# Nanobody mutations against an AbrB family regulator

The target is an AbrB family transcriptional regulator from Thermococcaceae.

Target sequence: MTTSEARVVEPLAKFHAKVYVKGRIRIINNEREFLGLTDGDIVKLIIRTLDEEKKPIARAYFEGMLVSGGNVTIPKDLIQKLNIKKGDMVEVLLVGYTKLNEIIPKEHYRLLKQFKYGKFKLITADEEKQLLESITSILY

Starting nanobody, numbered sequentially: EVQLVESGGGLVQAGESLRLSCAASGSIADADLVGWYRQPPGKQREGVAAIKKDGNRMYAESVKGRFAISKANAKNTVYLQMNSLRPEDTAVYYCKVSIGDDNYWGQGTQVTVSS

Here is the predicted structure of the unmutated complex.
Amino acid sequence: MTTSEARVVEPLAKFHAKVYVKGRIRIINNEREFLGLTDGDIVKLIIRTLDEEKKPIARAYFEGMLVSGGNVTIPKDLIQKLNIKKGDMVEVLLVGYTKLNEIIPKEHYRLLKQFKYGKFKLITADEEKQLLESITSILY
Amino acid sequence: EVQLVESGGGLVQAGESLRLSCAASGSIADADLVGWYRQPPGKQREGVAAIKKDGNRMYAESVKGRFAISKANAKNTVYLQMNSLRPEDTAVYYCKVSIGDDNYWGQGTQVTVSS
């Protein structure tokens, strides 16, 4: 066993999610309860689309707001670009979040409207690793 | 019924490391969740690190990169390696095991980090 003292490079949570209508994915209750996530919180996510052997095909970063009991919506243009269909399984890496009470009310309303058609960034495996090592928003 | 006994807590200086252990009286191999929670002084208990049944791990944002959870199924033991400790990590640390609808908790072990 190597004894490298390098930082552990892991997301806050990693899980598989089924894609529902209009690109919704659900963060299941165990992850939400453990991390203290509630509706109105902003989550920072990497999703991985998977091949038949459950290996990653594509990776994207986006941010979204939790609504309706832990659902977050994959940006519409990202769904189209990656050809994500209802019923597909994606792998989700939670890399950060912003609590509702840390958001100025005016900004919260703006973000709610923005995330309906939200920004995203397609990333490579190397960019994903880099992002996991020093998480910050990469959207402007 | 599963009984959990934590050990490894204590008083340390900021920047030091501690390793917590939680010995379970029964098998944890099929647990839906095994993990560590903590209760800082005057605050509600919060999740720290956990391992799910599928092997994927969860971490609180405040400990990511500093703490690492592991388990040894053959020993029915879960561990928490805590590096680069800070005064805000001061808390009673509890082991939790979830099996089905049942949640089992240890008695807790005190970790105190002085500046």

All structures and binding outcomes here are computational predictions, not measurements.

## R57N + M58S

Q: What does R57N + M58S do in the nanobody's CDR2?

A: Predicted affinity is lower, and the starting sequence remains the parent. Neither version docks convincingly, so contacts cannot explain the difference.

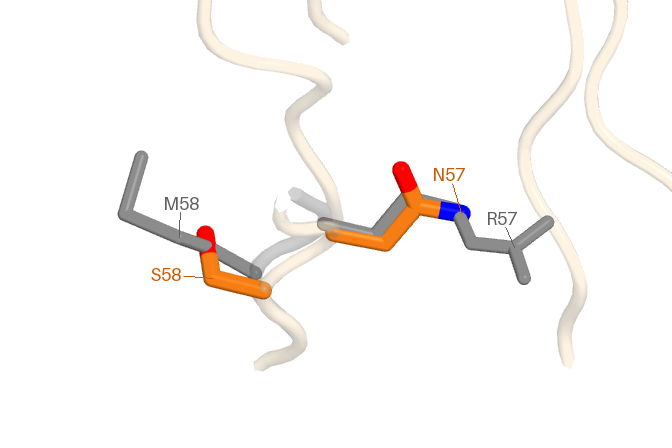
R57N + M58S, with the old binder overlaid on the new pose, old side chains gray and new ones orange; no target residue (blue in close-ups) is near enough to draw. In every panel, a dashed line is a polar contact in that particular model; the text goes by what most predictions agree on, which may be fewer bonds.

## N56W + S98Y

Q: How does N56W + S98Y, adding aromatics to CDR2 and CDR3, fare?

A: It is expected to enhance affinity greatly and becomes the parent sequence. A defined pose appears, with Trp56 against target Glu10, Pro11 and Lys14. Tyr98 rests on target Asn30 and hydrogen-bonds to Glu33. Both rings offer more surface than the residues they replace, though this candidate cannot separate their contributions.

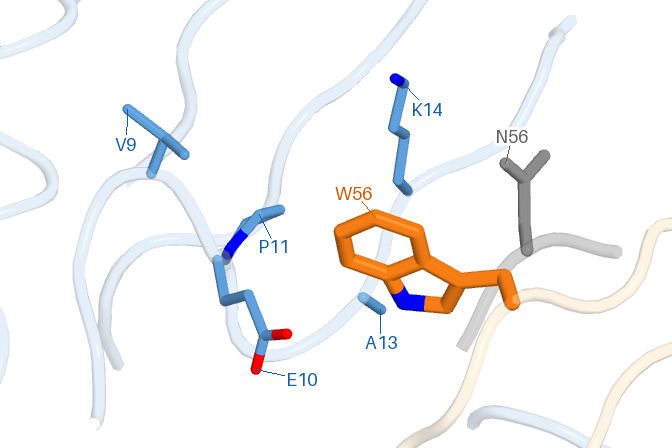
N56W beside target Val9, Glu10, Pro11, Ala13 and Lys14.

## W56R

Q: Can arginine serve in CDR2, as W56R?

A: This candidate is far less likely to bind, by the model, and is dropped. The tryptophan covered target Glu10, Pro11 and Lys14, whereas arginine gives no reliable placement. Losing the ring while bringing positive charge near Lys14 is a plausible cause.

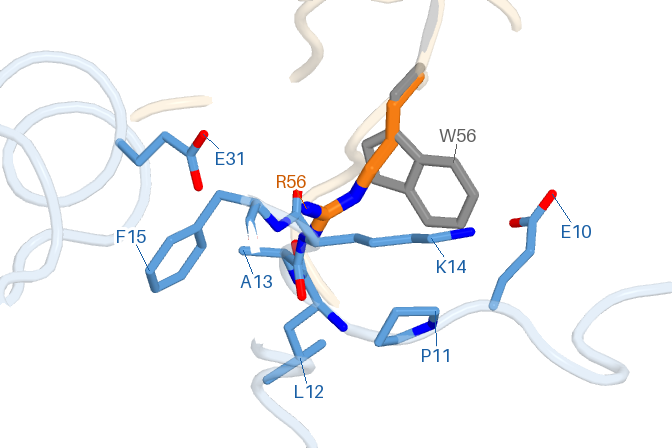
W56R overlaid on the parent's pose, near target Glu10, Pro11, Lys14 and their neighbors.

## L33S

Q: What follows from L33S in CDR1?

A: It is predicted to diminish binding, so Leu33 stays. Serine trades leucine's packing against target Asn30 for a hydrogen bond. Binder Lys96 also bonds to Asn30 and binder Tyr37 meets target Glu33, but Tyr98 loses its hydrogen bond to Glu33. The new contacts apparently fail to repay the losses.

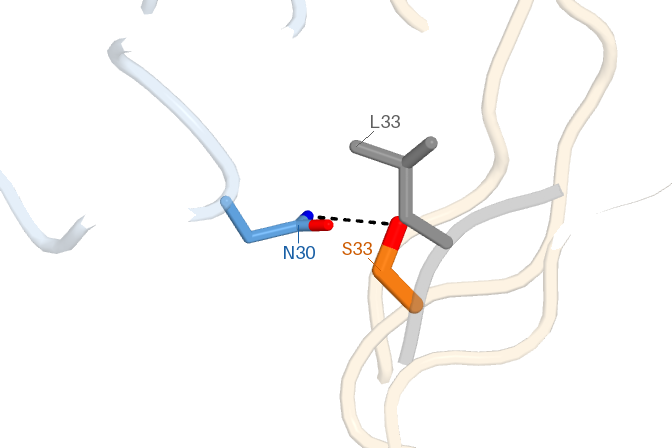
L33S beside target Asn30.

## D32E + K96R

Q: What happens when D32E + K96R preserves charges in CDR1 and CDR3?

A: Predicted affinity is much lower, and the parent sequence stands. Asp32 only grazed target Asn30, while Lys96 formed a salt bridge with target Glu33. With both side chains enlarged, docking becomes uncertain. Geometry may matter as well as charge, but either mutation could be responsible.

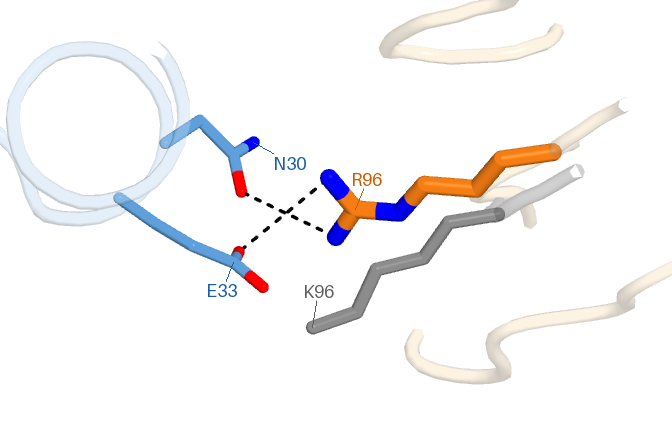
K96R beside target Asn30 and Glu33.

## L33F + W56T

Q: How does L33F + W56T, gaining a ring in CDR1 and losing one in CDR2, compare?

A: It is far inferior by the score and is discarded. Leu33 lay against target Asn30, and Trp56 against target Glu10, Pro11 and Lys14; now no dependable pose remains. Phenylalanine may crowd its site, or threonine may cover too little.

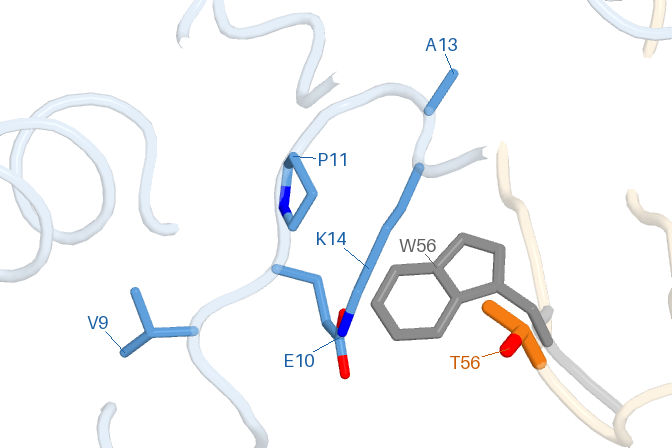
W56T near target Val9, Glu10, Pro11, Ala13 and Lys14.

## Y98K

Q: Does Y98K suit CDR3?

A: The mutation is expected to reduce affinity sharply and is not kept. Tyrosine touched target Asn30 and hydrogen-bonded to Glu33. Lysine could in principle pair with that glutamate, yet the model cannot settle on a pose. A flexible cation near binder Lys96 may be a poor substitute for the ring.

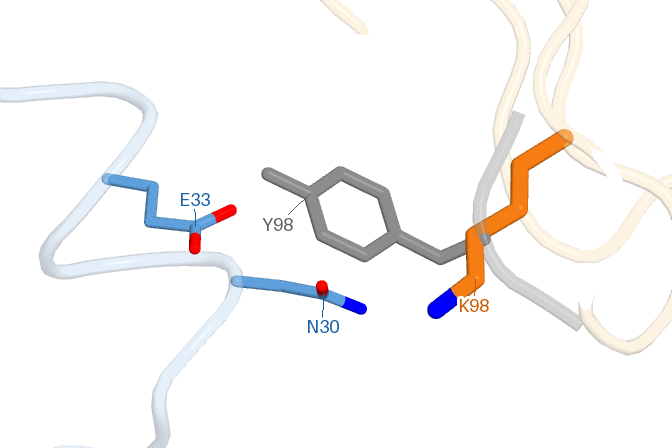
Y98K near target Asn30 and Glu33.

## Y98S

Q: What does restoring the original CDR3 serine with Y98S do?

A: Predicted affinity is lower, so Tyr98 stays. Serine only brushes target Asn30 and makes no bond to Glu33, while binder Met58 loses contact with target Leu35. This candidate is the starting sequence plus N56W, so Trp56 alone suffices for a defined pose, and Tyr98 adds a benefit of its own.

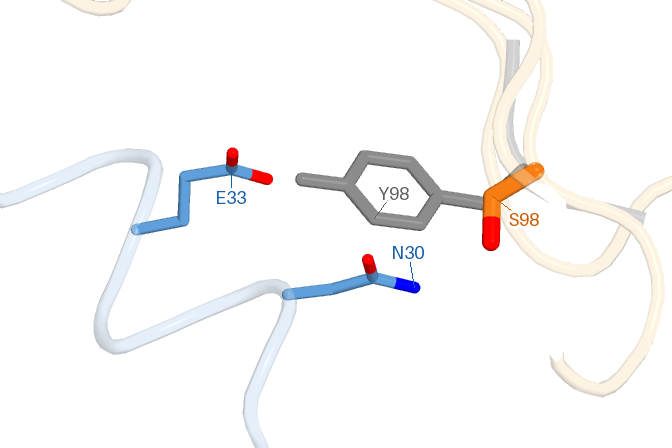
Y98S near target Asn30 and Glu33.

## A50L

Q: What is the effect of a larger hydrophobic residue in CDR2, A50L?

A: It is predicted to diminish binding greatly, and the parent sequence is unchanged. Alanine's methyl group sits against target Phe34, in a helix. With leucine the complex is no longer well defined, suggesting too little room for a branched side chain.

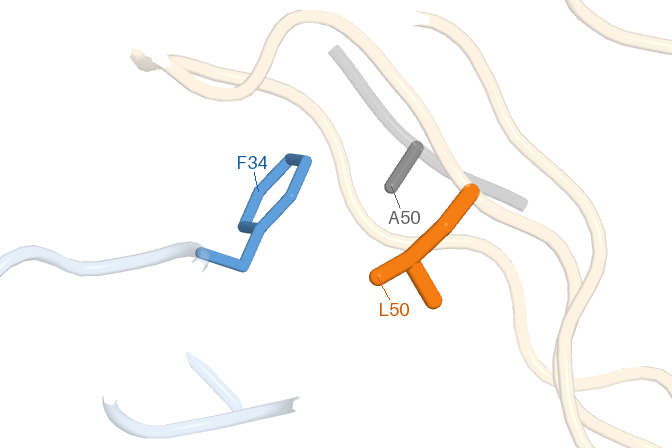
A50L beside target Phe34.

## K52E

Q: How does the CDR2 charge reversal K52E fare?

A: By the model, this candidate is much less likely to bind and is set aside. Lys52 lies along target Glu31, forms a salt bridge with it, and hydrogen-bonds to the backbone of target Lys14. Glutamate cannot reproduce those bonds and would probably repel Glu31. No credible pose emerges.

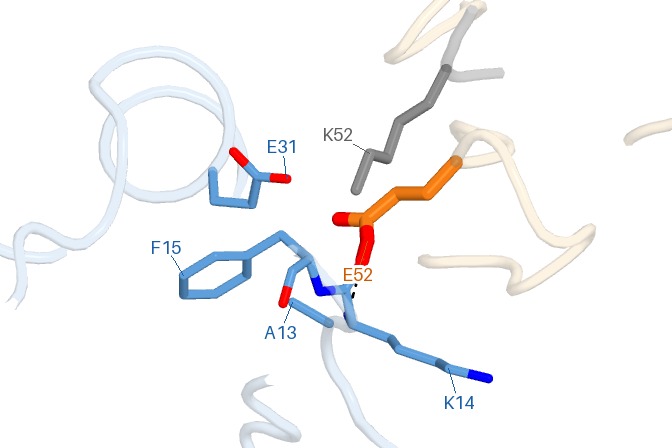
K52E near target Ala13, Lys14, Phe15 and Glu31.

## K52R

Q: And K52R, which keeps the positive charge?

A: Predicted affinity is again far lower, so Lys52 remains. Arginine gives no reliable docking, so charge alone is insufficient. Lysine's compact tip probably reaches both target Glu31 and the Lys14 backbone in a way the broad guanidinium group cannot.

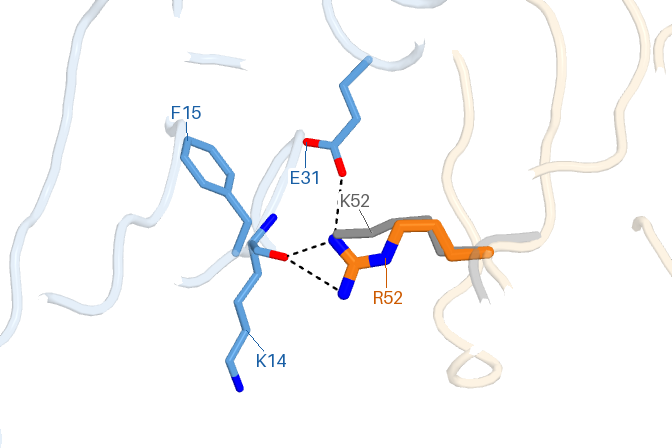
K52R near target Lys14, Phe15 and Glu31.

## Y59K + Y98N

Q: What comes of replacing tyrosines in CDR2 and CDR3 with Y59K + Y98N?

A: The pair is inferior by the score and is not adopted. Lys59, like the tyrosine, only skims target Phe34. Asn98 hydrogen-bonds to target Asn30 but gives up the ring's packing and the Glu33 bond. Binder Tyr37 and Trp105 gain contact with target Glu33, and Lys96 bonds to Asn30, while Met58 leaves target Leu35. The losses resemble those of Y98S, though Lys59 may contribute.

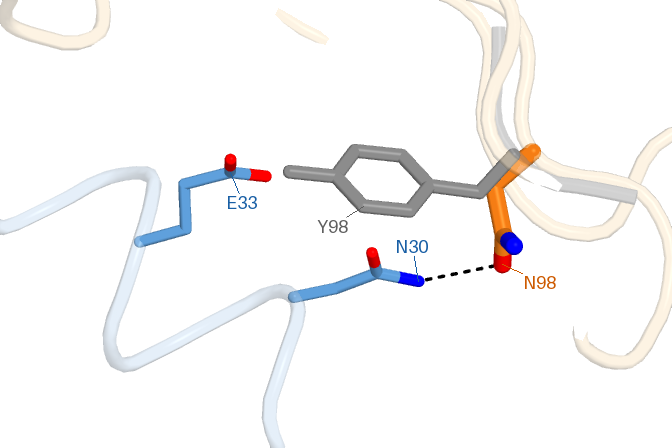
Y98N beside target Asn30 and Glu33.

## K52E + Y98N

Q: What happens when K52E + Y98N combines these CDR2 and CDR3 mutations?

A: It is expected to reduce affinity greatly and is dropped. The pose becomes uncertain without Lys52's links to target Glu31 and Lys14 and Tyr98's to target Asn30 and Glu33. K52E alone had a similar effect, so it could account for this result.

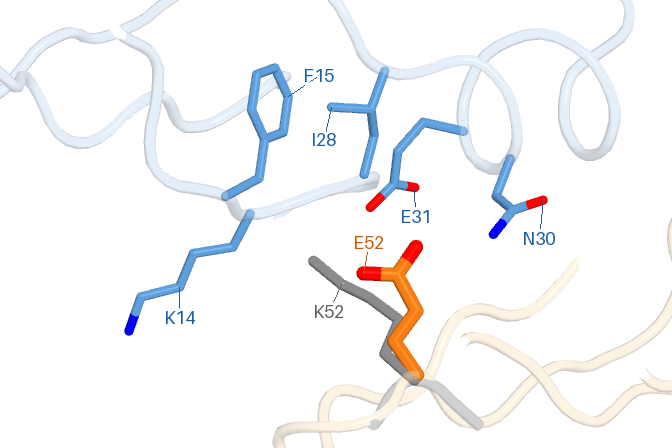
K52E near target Lys14, Phe15, Ile28, Asn30 and Glu31.

## L33S + W56D

Q: How does L33S + W56D, placing small polar residues in CDR1 and CDR2, compare?

A: Predicted affinity is about the same, and the parent sequence is retained. Asp56 gives up target Glu10 and Pro11 but lies against Lys14 and forms a salt bridge with it. Ser33 only grazes target Asn30.

The pose shifts. Binder Met58 moves from target Leu35 to Ala13, Tyr59 forms a backbone-to-backbone hydrogen bond with target Leu12, and Lys64 bonds to the target Glu10 backbone. Binder Lys96 and Tyr98 lose their bonds to target Glu33. Because L33S alone lowered predicted affinity, Asp56 appears to compensate, so position 56 need not be aromatic.

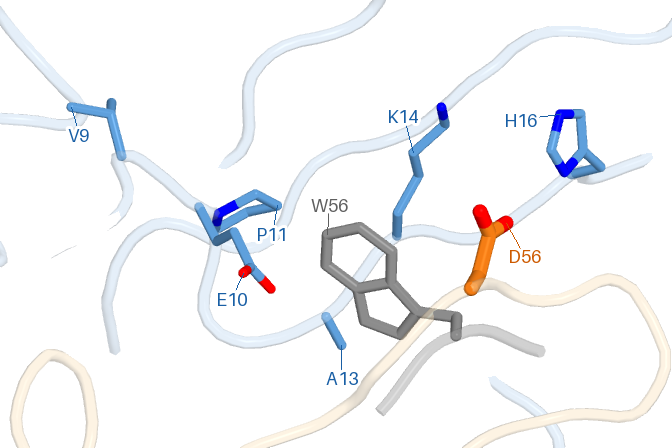
W56D near target Val9, Glu10, Pro11, Ala13, Lys14 and His16.

## Y59W

Q: What does a larger CDR2 aromatic, Y59W, do?

A: It is predicted to boost binding and becomes the parent sequence. Tyrosine made only glancing contact with target Phe34. Trp59 hydrogen-bonds to target Glu10, rests against Leu12 and forms a backbone-to-backbone hydrogen bond with that leucine. Indole's broad face and NH donor plausibly suit this hydrophobic and acidic pair.

Binder Tyr37 gains packing and a hydrogen bond with target Glu33, and Met58 reaches target Ala13. Binder Leu33 leaves target Asn30, so that contact seems dispensable.

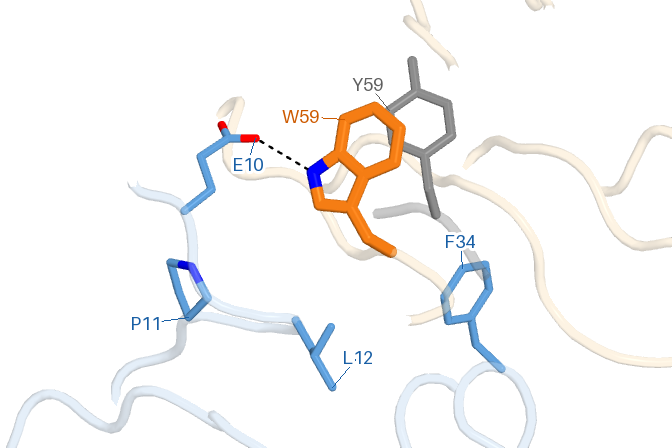
Y59W near target Glu10, Pro11, Leu12 and Phe34.

## K52H

Q: Can histidine take the CDR2 lysine's place, as K52H?

A: The candidate is far inferior by the score, so Lys52 stays. No stable placement is found. Histidine is shorter and mostly uncharged, so it probably cannot span target Glu31 and the Lys14 backbone as lysine does.

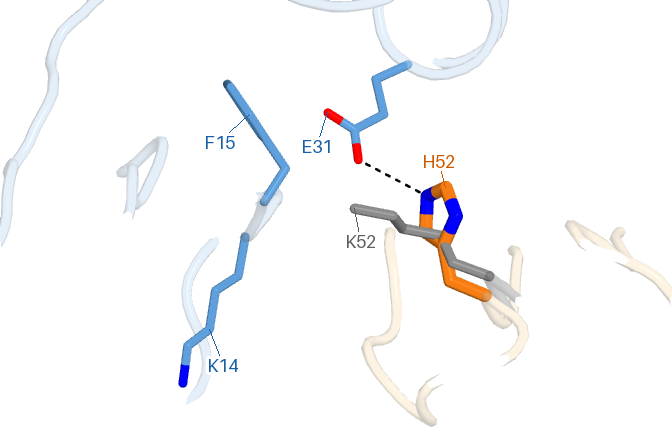
K52H near target Lys14, Phe15 and Glu31.

## M58R

Q: What follows from adding charge to CDR2 with M58R?

A: Predicted affinity is much lower, and Met58 is kept. Methionine nestles among target Ala13, Glu31, Phe34 and Leu35, while arginine leaves the docking unresolved. Despite Glu31, this patch is mostly nonpolar, and burying a charge there is probably costly.

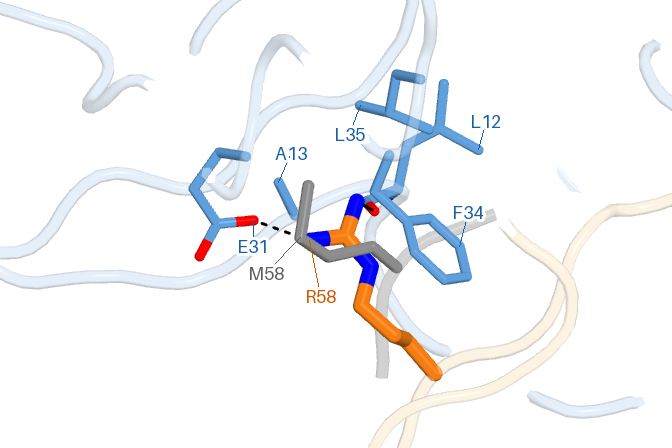
M58R near target Leu12, Ala13, Glu31, Phe34 and Leu35.

## D54N

Q: What does removing a CDR2 charge with D54N do?

A: It is expected to enhance affinity and is carried forward. Neither Asp54 nor Asn54 touches the target consistently, so direct contacts do not explain the gain. An effect on loop shape or overall charge is possible.

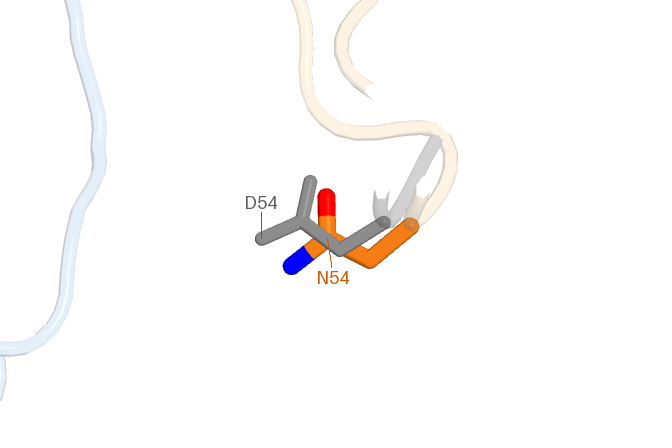
D54N, with no target residue near enough to draw.

## The resulting design

The best design carries D54N + N56W + Y59W + S98Y. Its predicted affinity is far higher than the starting nanobody's, and its interface is modelled with confidence.

Final sequence: EVQLVESGGGLVQAGESLRLSCAASGSIADADLVGWYRQPPGKQREGVAAIKKNGWRMWAESVKGRFAISKANAKNTVYLQMNSLRPEDTAVYYCKVYIGDDNYWGQGTQVTVSS

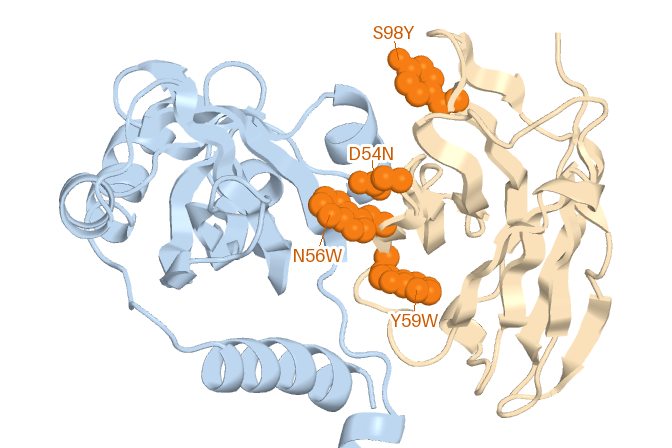
The whole final complex, with the target pale blue, the binder pale orange and side chains that differ from the start as orange spheres.

## What this target wants

The predictions favor a binder that covers both the target's helix around Asn30 to Phe34 and its loop and strand from Glu10 to His16.

At the helix, they favor lysine at binder position 52, linking target Glu31 to the Lys14 backbone. Small Ala50 and nonpolar Met58 fit against target Phe34, and Tyr98 covers target Asn30. Binder Lys96 and framework Tyr37 engage target Glu33, while framework Gly47 forms a backbone hydrogen bond with Phe34.

Along the loop and strand, they favor tryptophan at binder positions 56 and 59. In the final model, Trp56 lies against target Lys14, Phe15, His16 and Glu91, although aspartate paired with Ser33 offered a comparable alternative earlier. Trp59 bonds to target Glu10 and Leu12, supported by binder Arg57 and Lys64 at Glu10 and binder Glu61 at Leu12. Without direct contact, asparagine is preferred to aspartate at binder position 54.

The predictions argue against replacing Lys52, even with arginine, against leucine at 50, and against arginine at 56 or 58. They also disfavor serine or lysine at 98, and serine at 33 on its own. A nearby target glutamate is not reason enough to add a positive charge, since the side chain must also fit its surroundings.